# Substitutions in an antibody against an Rv0623-like transcription factor

The target is an Rv0623-like transcription factor from Rhodobacterales, possibly a single domain of it: MVKDPRLVPMIEELEQAAMACAPEAREEVRKRLHSMIAQLRAEGHPVPQRLRDVDEMLTDASVEDRFDNMPL

The starting binder is an antibody Fv, with heavy and light variable domains: VH: QVQLQESGPGLVKPSETLSLTCTVSGSSIDNPFWHWVRQPPGKGLEGLGVIYLLGTAYYNSALMSRVTISKDNSKSQVSLKMSSLTAADTAVYYCARDNLKGGMQVWGQGTTVTVSS VL: DIQMTQSPSSLSASLGDRVTISCSASQGIDKYLNWYQQKPDGTVKLLIYYASKLASGVPSRFSGSGSGTDYTLTISSLQPEDIATYYCQQSYSPAYTFGGGTKLEIK

Modelled complex:
């Protein structure tokens, strides 16, 4: 588990975005999140579970948006 | 190799708004933390604020009413705006990249701003 | 904001001396404290992060220690190139604030 308090505000902004962002903005937030995860991995850092949870949250929300926007 | 280059006016008048840009090359703008730091002549380093991945910014409480930090991911730029300038805002202004290892590991060369009539 | 008090504000020492610079935070910062070196030409370089970890390329004569509110930078044997101003910075809570600096000169 990452204990660096500097990561906490970034995780919190990503968590807030995952819960609140408009559907049209969600894919951009996912791209930023995945870029961050890739940087952690490239530097040999474990990926905090909170970041993995945000990714899952964004994925679940995108699936729901597709159902809401599916053609009849 | 990451390079940061500050740019903006060297001379501005009191009461005006300072606008500085930090152009980032050799690295993704998606680093977690970008800082603005200044140093008045003969004085110490003073942190102005930090901006995170999605644009959330935190500011030095003494300056927060006058300072805005933003970034433009498409231009790979981090920007500083500071309103209501006085002579006390004369300083060298730096941008810096902070990464996941800790600390501001990459600094720009700094740009000198003089606030004078 | 967390206030960082640095002492002494200036220091004069001889080559080969052991030099100690202190930094105190207004609240506990759990070792999230960095040290920077600013050369006379204005160039700033990270020396120490997380209170005691050396940044890449930093000579081993530099060391950091401390916990809670009180932190120390030590130069074990002062060299001519160590003429600089040294700053601590807390990285615990934004906005990340600096100490007032310690100007180091060689006698």
């Amino acid at each position: 588990m990452v204990k660096d308090p500097r990561l906490v505000p970034m995780i919190e902004e990503l968590e807030q975005a995952a819960m609140a962002c408009a559907p049209e903005a969600r894919e951009e937030v996912r791209k930023r999140l995945h870029s961050m995860i890739a940087q952690l991995r490239a530097e040999g850092h474990p990926v905090p579970q909170r970041l993995r949870d945000v990714d899952e949250m964004l994925t679940d929300a995108s699936v729901e948006d597709r159902f809401d926007n599916m053609p009849l | 190799q990451v390079q940061l280059q500050e740019s903006g006016p060297g001379l501005v008048k009191p009461s005006e708004t300072l606008s500085l840009t930090c152009t980032v090359s050799g690295s993704s703008i998606d680093n977690p933390f970008w800082h603005w730091v200044r140093q008045p002549p003969g004085k110490g380093l003073e942190g102005l604020g930090v901006i995170y991945l999605l644009g959330t910014a935190y500011y030095n409480s003494a300056l927060m009413s006058r300072v805005t930090i933003s970034k433009d991911n498409s231009k790979s730029q981090v920007s500083l705006k500071m309103s209501s300038l006085t002579a006390a805002d004369t300083a060298v202004y730096y941008c810096a990249r902070d990464n996941l290892k800790g600390g501001m590991q990459v600094w720009g060369q700094g740009t000198t701003v003089t606030v004078s009539s | 904001d967390i206030q960082m008090t640095q002492s002494p504000s200036s220091l004069s020492a001889s080559l080969g001396d052991r030099v100690t610079i202190s930094c105190s935070a207004s609240q506990g910062i759990d070792k999230y404290l960095n040290w920077y070196q600013q050369k006379p030409d204005g160039t700033v370089k990270l020396l120490i992060y997380y209170a005691s970890k050396l940044a890449s390329g930093v000579p081993s004569r530099f060391s950091g220690s401390g916990s809670g509110t009180d932190y120390t930078l030590t130069i074990s044997s002062l060299q001519p190139e160590d003429i600089a101003t040294y700053y601590c910075q807390q990285s615990y809570s934004p906005a990340y604030t600096f100490g007032g600096g310690t100007k180091l000169e060689i006698k």

The site is mostly helical. Target P9, M10, E13 and L14 face the heavy chain's CDR-H2 loop, while target R32, S35, M36 and Q39 meet CDR-H1. Near the target's N-terminus, a loop running from K3 to R6 lies against the light chain, with R6 also reaching CDR-H3. Residues are numbered sequentially along each chain.

Every structure and effect on binding here is computed, a judgment drawn from a model of the interface rather than a measurement. Each trial is compared with the parent sequence, the best design up to that point.

## Heavy D30P and heavy Y52P

With heavy D30P and Y52P, predicted binding is much weaker. In the parent sequence, heavy D30 in CDR-H1 forms a salt bridge with target R32 and hydrogen bonds with S35 and Q39, the latter involving backbone. Heavy Y52 in CDR-H2 rests on target P9 and M10.

The variant cannot be placed reliably on the target. Proline supplies neither a charge nor an aromatic face, and it restricts the backbone, so either substitution could be responsible.

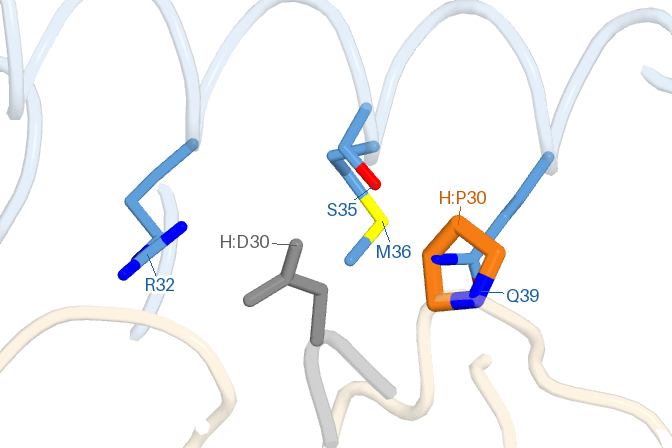
Heavy D30P, laid onto the parent's pose near target R32, S35, M36 and Q39, with the old side chain gray, the new one orange and target residues blue. Throughout, dashed lines are the polar contacts of just the one model drawn; the text goes by what most predictions agree on, which may be fewer bonds.

## Heavy G102A and light S91E

Heavy G102A together with light S91E gives a better predicted binder. Heavy 102 in CDR-H3 only grazes target R6 as either residue, and light 91 in CDR-L3 lies against R6 before and after. Heavy L100 gains a backbone hydrogen bond to R6, while light Y96 loses contact with it.

A glutamate beside an arginine is plausibly favorable, although no salt bridge appears between them here and the two substitutions cannot be separated. Both enter the parent sequence.

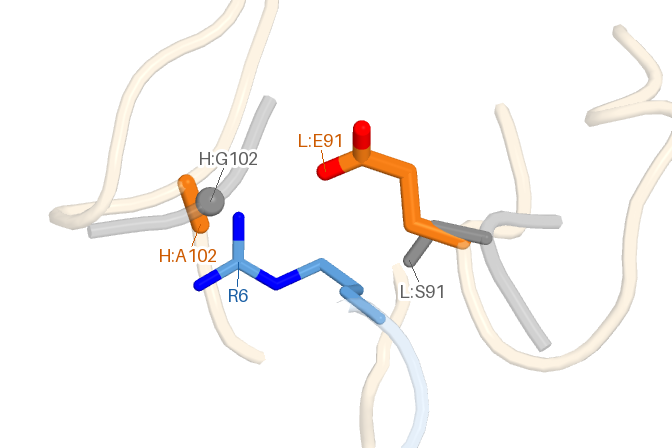
Light S91E and heavy G102A around target R6.

## Heavy G55F and heavy N99D

Pairing heavy G55F with N99D is predicted to be severely damaging. Heavy G55 sits in the CDR-H2 turn, just brushing target E13, and heavy N99 in CDR-H3 makes a backbone hydrogen bond to target R6.

No dependable pose emerges. Phenylalanine may distort a turn suited to glycine, or aspartate may add unwelcome charge near target E43.

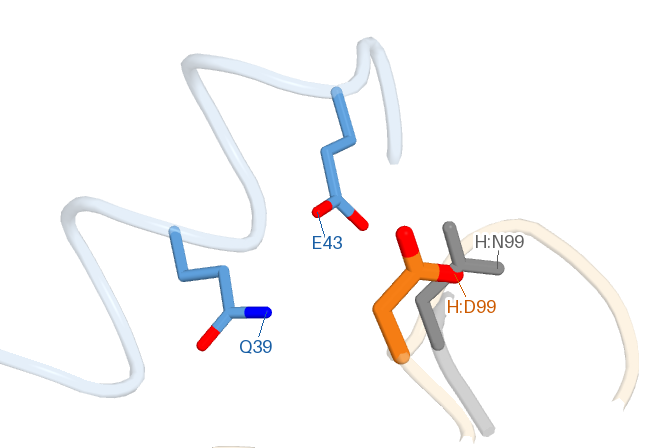
Heavy N99D with target Q39 and E43.

## Heavy T56I and heavy N99M

Predicted binding is sharply reduced by heavy T56I and N99M. Heavy T56 in CDR-H2 lies against target E13 and hydrogen bonds to it through both backbone and side chain. Isoleucine keeps the branched shape but lacks the hydroxyl that suits a carboxylate.

Methionine meanwhile puts a longer, nonpolar side chain at heavy 99, whose backbone bonds to target R6 in the parent. The modelled complex is too uncertain to show which matters more.

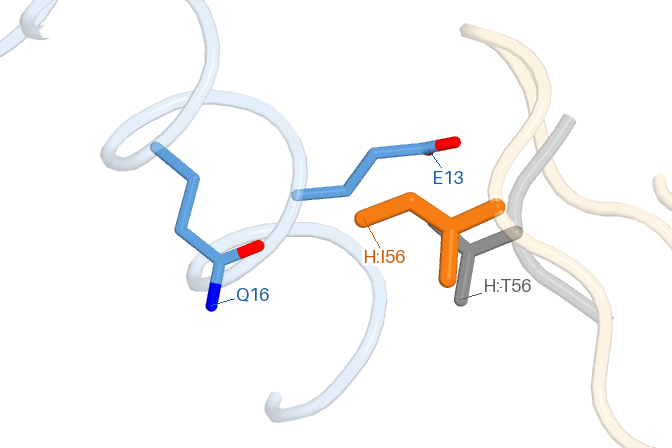
Heavy T56I beside target E13 and Q16.

## Heavy D30F and heavy Y52M

The variant with heavy D30F and Y52M is a far poorer predicted binder, with no trustworthy placement. Phenylalanine cannot reproduce the salt bridge from heavy D30 to target R32 or its hydrogen bond to S35. Methionine keeps heavy 52 hydrophobic, but gives up the flat ring that covers target P9 and M10. Both losses could contribute.

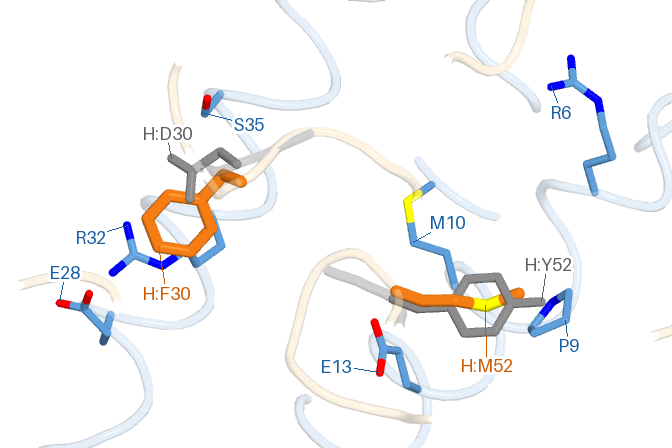
Heavy D30F and Y52M, laid onto the parent's pose, among target R6, P9, M10, E13, E28, R32 and S35.

## Heavy D30T and heavy L100H

Heavy D30T and L100H leave predicted binding far weaker. Threonine can still form hydrogen bonds, but has no charge to offer target R32. Heavy L100 in CDR-H3 nestles against target Q39 and L40 while bonding to R6 through backbone, and a polar histidine may fit there less well. These remain guesses, since the variant's position on the target is unresolved.

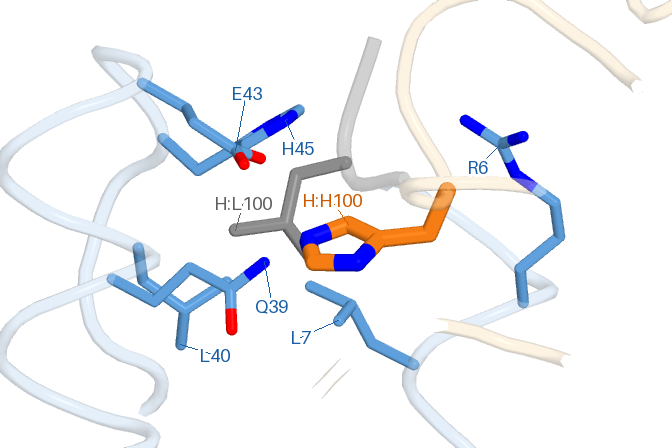
Heavy L100H with target R6, L7, Q39, L40, E43 and H45.

## Heavy P32I and heavy K101R

With heavy P32I and K101R, predicted binding is greatly reduced. Heavy P32 in CDR-H1 sits against target M36, whereas isoleucine only skims Q39. In CDR-H3, heavy K101 has little contact with target R6 and E43, while arginine leans on E43 and hydrogen bonds to its backbone.

Elsewhere, light Y32 picks up contact with target R6, but heavy D98 loses its salt bridge to R6, heavy N99 its bond to R6, and heavy D30 its bond to Q39. The new contacts apparently do not compensate for the disruption.

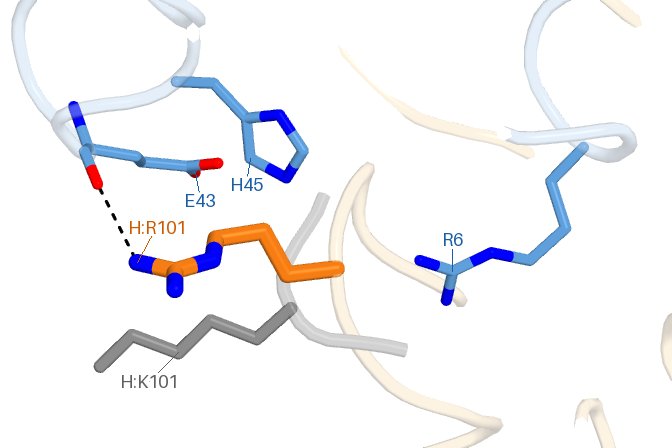
Heavy K101R near target R6, E43 and H45.

## Heavy Y52W

On its own, heavy Y52W is predicted to be highly damaging. Tyrosine fits against target P9 and M10, but the tryptophan variant has no well-defined binding position. Being aromatic is evidently not enough. The larger ring system may crowd the helix, and the hydroxyl is lost too.

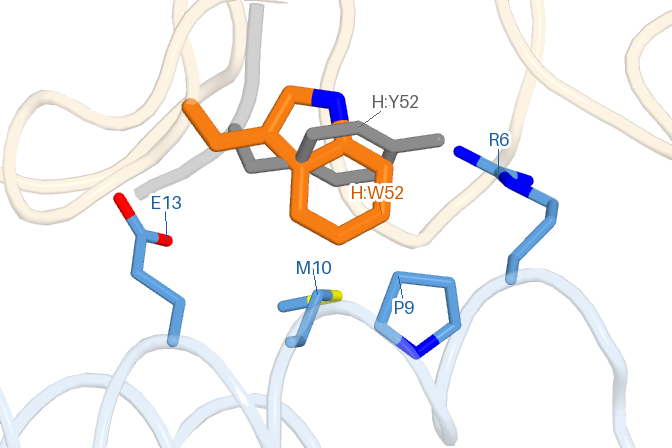
Heavy Y52W beside target R6, P9, M10 and E13.

## Heavy N31Q and heavy G103V

Predicted binding is improved by heavy N31Q with G103V. Heavy N31 in CDR-H1 scarcely reaches target M36 and Q39, but glutamine, one carbon longer, hydrogen bonds to Q39. Heavy 103 in CDR-H3 has no consistent target contact as glycine or valine, so any effect there is probably indirect.

Contacts around target R6 also shift. Light E91 gains a salt bridge to it and heavy L100 moves against it, leaving target L40, while heavy D98 and N99 lose their bonds to R6. The added reach at heavy 31 is an appealing explanation, though it is not isolated. Both substitutions are carried forward.

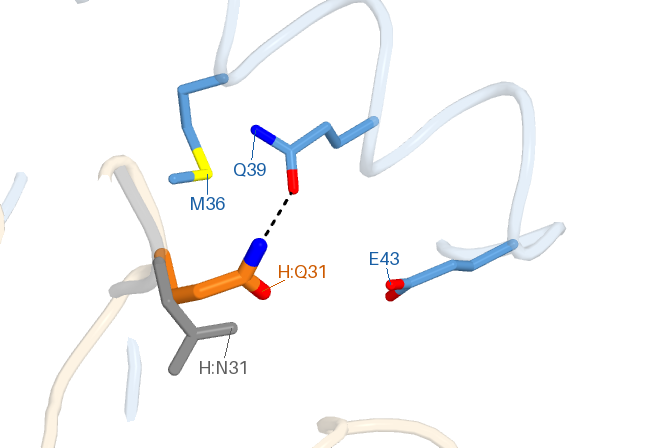
Heavy N31Q with target M36, Q39 and E43.

## Heavy L53Q

Heavy L53Q makes a much poorer predicted binder. This CDR-H2 leucine lies among target M10, L14, R32 and M36, bridging two helices. Glutamine keeps the backbone hydrogen bond to target E13, but of those four neighbors retains only M36.

Heavy Q31, P32 and N73 also lose contacts, although heavy G55 gains a backbone bond to E13. A polar amide seems badly matched to this largely hydrophobic hollow.

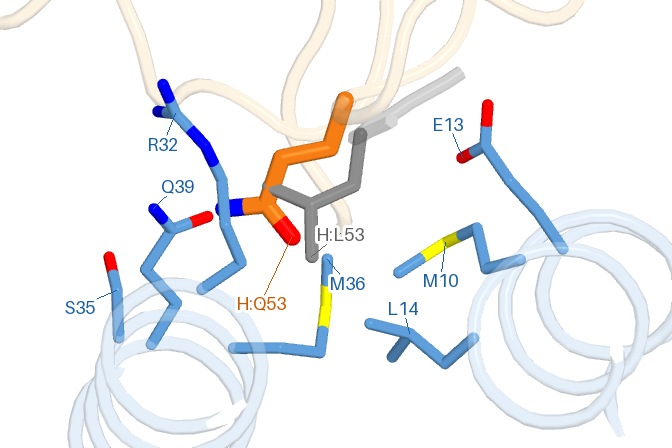
Heavy L53Q among target M10, E13, L14, R32, S35, M36 and Q39.

## Heavy D30S and heavy P32E

Predicted binding is far weaker with heavy D30S and P32E, and the pose becomes unreliable. Serine cannot keep the salt bridge to target R32. Glutamate replaces a proline that rests on target L7 and M36, which would bring a charge onto a nonpolar surface. Either could explain the result.

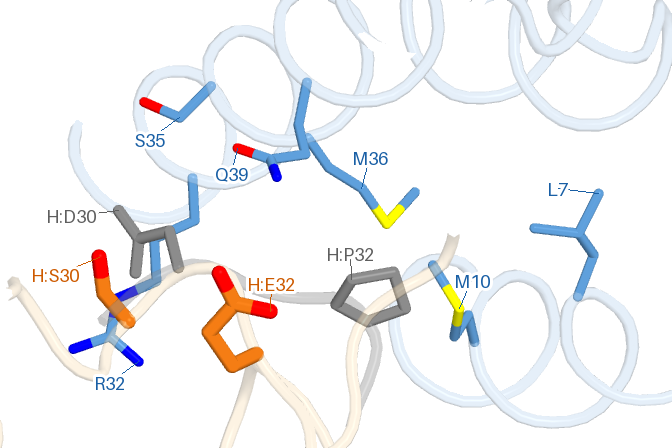
Heavy D30S and P32E with target L7, M10, R32, S35, M36 and Q39.

## Light Y32K

Light Y32K is predicted to be tolerated, with binding essentially unchanged. The CDR-L1 tyrosine hydrogen bonds to the backbone of target K3 and touches D4, P5 and R6. Lysine keeps only the P5 contact.

Heavy L100 slips off target R6, while heavy D30 regains S35 and heavy P32 reaches M10. The tyrosine's many contacts may therefore be worth little, or be offset by these gains. The parent sequence keeps tyrosine.

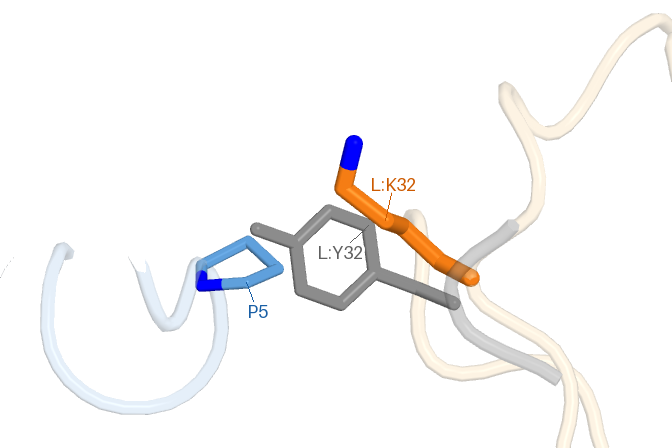
Light Y32K beside target P5, with the old binder laid onto the new pose.

## Heavy N99G

With heavy N99G alone, predicted binding is stronger. In the current parent sequence, heavy N99 merely grazes target E43. Glycine restores the backbone hydrogen bond to target R6. Heavy D30 also recovers its contact and hydrogen bond with S35, and heavy P32 reaches M10, while heavy L100 loses side-chain contact with R6, L7 and H45.

Removing the side chain may let CDR-H3 settle its backbone against R6. That fits the poor predictions for aspartate and methionine here, though each came with a second substitution. Glycine joins the parent sequence.

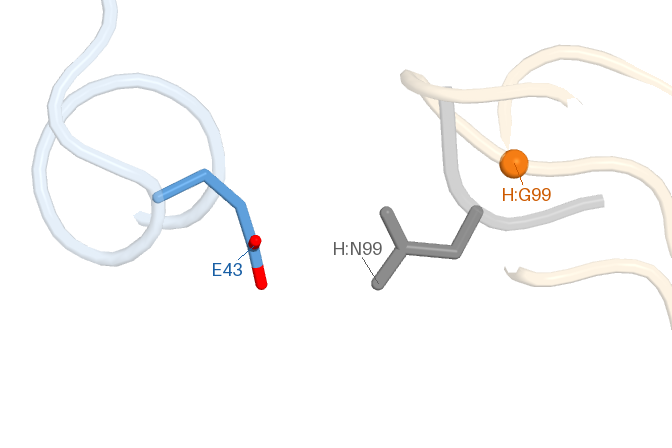
Heavy N99G near target E43.

## Heavy Y52R and heavy V103G

Predicted binding is reduced when heavy Y52R is combined with V103G. Heavy Y52 now hydrogen bonds to the backbone of target R6 as well as covering P9 and M10. Arginine still touches P9 and M10, but trades that bond for a salt bridge to E13. Heavy 103 again has no lasting target contact.

Heavy Q31 loses its bond to target Q39, and heavy F33 and L100 take over contact with L7 from heavy P32. The new charge pair does not appear to pay for the changes.

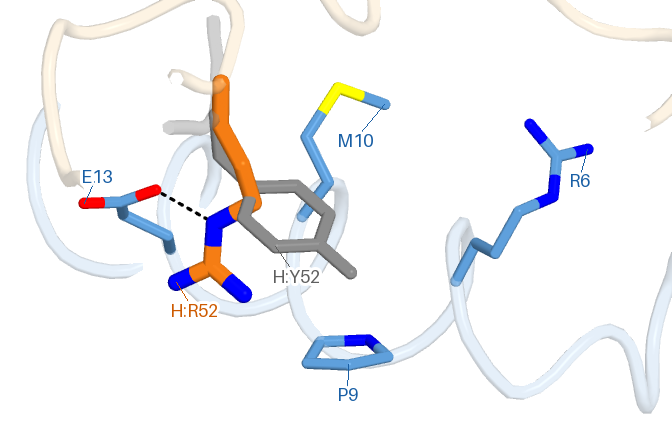
Heavy Y52R, from the pair with V103G, beside target R6, P9, M10 and E13.

## Heavy Y52R

By itself, heavy Y52R is predicted to be very damaging. Arginine again pairs with target E13 and loses the R6 backbone bond. Light E91 gains a salt bridge to R6, but heavy L53 loses its backbone bond to E13, heavy Q31 its bond to Q39, and heavy P32 its contact with L7.

Tyrosine's shape and hydroxyl may help seat the neighboring residues. The contacts do not explain why the penalty is milder alongside heavy V103G.

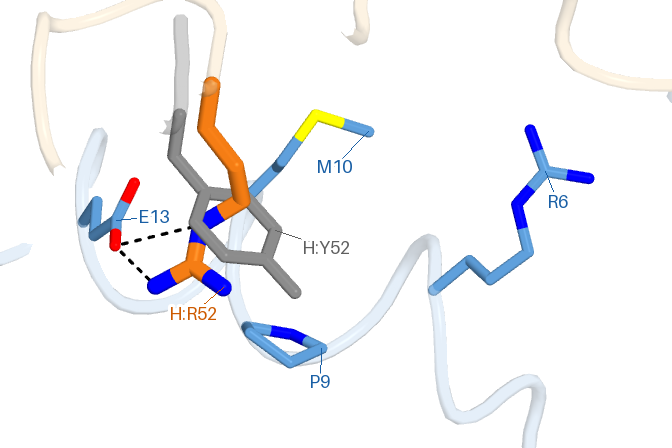
Heavy Y52R alone, with target R6, P9, M10 and E13.

## Heavy Q31S and heavy F33W

Heavy Q31S with F33W yields a poorer predicted binder. Serine, apparently too short, loses the hydrogen bond to target Q39. Tryptophan lies against target R6 as phenylalanine does in CDR-H1, but its bulk may displace other partners.

Heavy D98 and G99 both lose their bonds to R6, even as light E91 and Y32 engage it and heavy K101 bonds to the backbone of target E43. Neither substitution can be blamed alone.

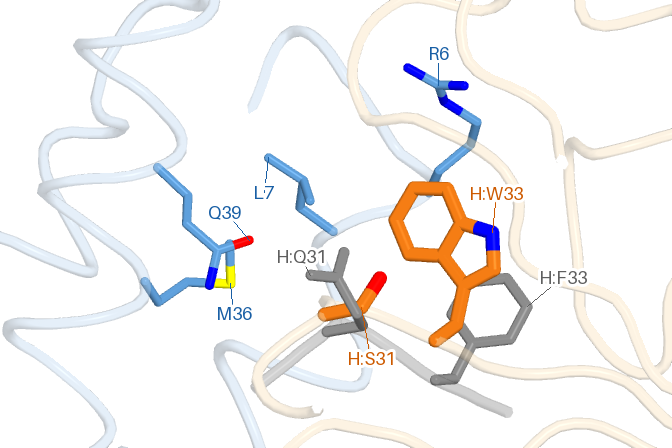
Heavy F33W and Q31S with target R6, L7, M36 and Q39.

## Heavy Y52R and heavy Y58L

Combining heavy Y52R with Y58L gives weaker predicted binding. Here arginine hydrogen bonds to the backbone of target P9 and touches P9 and E13, giving up M10 and the R6 bond. Heavy Y58 in CDR-H2 rests on P9, which leucine hardly reaches.

Heavy F33 moves onto P9 and heavy G55 bonds to E13, while heavy K101 leaves target H45. The penalty is smaller than for Y52R alone, so Y58L cannot be called harmful on this evidence.

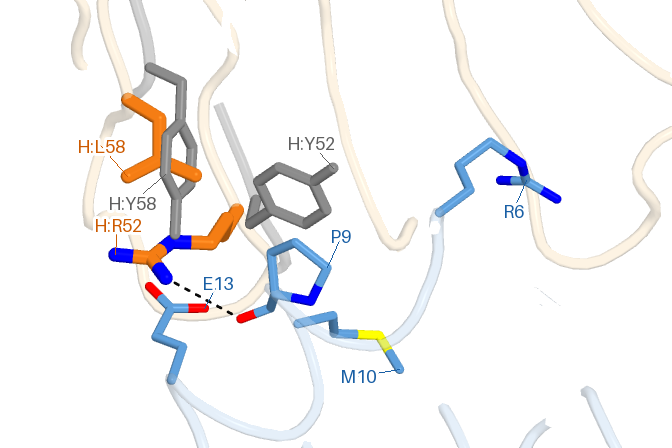
Heavy Y52R and Y58L against target R6, P9, M10 and E13.

## The best design and what the target wants

The best design carries heavy N31Q, N99G, G102A and G103V with light S91E: VH: QVQLQESGPGLVKPSETLSLTCTVSGSSIDQPFWHWVRQPPGKGLEGLGVIYLLGTAYYNSALMSRVTISKDNSKSQVSLKMSSLTAADTAVYYCARDGLKAVMQVWGQGTTVTVSS VL: DIQMTQSPSSLSASLGDRVTISCSASQGIDKYLNWYQQKPDGTVKLLIYYASKLASGVPSRFSGSGSGTDYTLTISSLQPEDIATYYCQQEYSPAYTFGGGTKLEIK

It is a far better predicted binder than the starting antibody, and its interface is modelled with confidence.

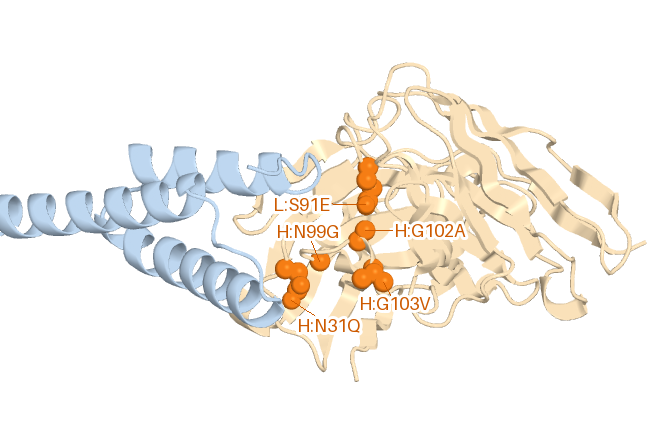
The whole final complex, with the target pale blue, the binder pale orange and side chains that differ from the start as orange spheres.

The predictions favor closely fitted hydrophobic side chains on the target's helices. The clearest cases are leucine at heavy 53, between target M10, L14 and M36, and tyrosine at heavy 52, over P9 and M10. Proline at heavy 32 and leucine at heavy 100 extend the nonpolar contact, though neither is tested alone.

Around that core, they favor polar partners: aspartate at heavy 30 for target R32 and S35, glutamine at heavy 31 for Q39, and threonine at heavy 56 with the CDR-H2 backbone for E13. The support for these comes from contacts and paired substitutions.

Target R6 is best served by glycine at heavy 99, in a site where heavy D98 supplies the salt bridge and heavy F33 and light E91 lie alongside. Light 32 is more forgiving, accepting lysine.

The predictions argue against a polar amide at heavy 53, tryptophan or arginine at heavy 52, and probably any loss of the negative charge at heavy 30. They also warn against trading an existing fit for a tempting salt bridge to target E13.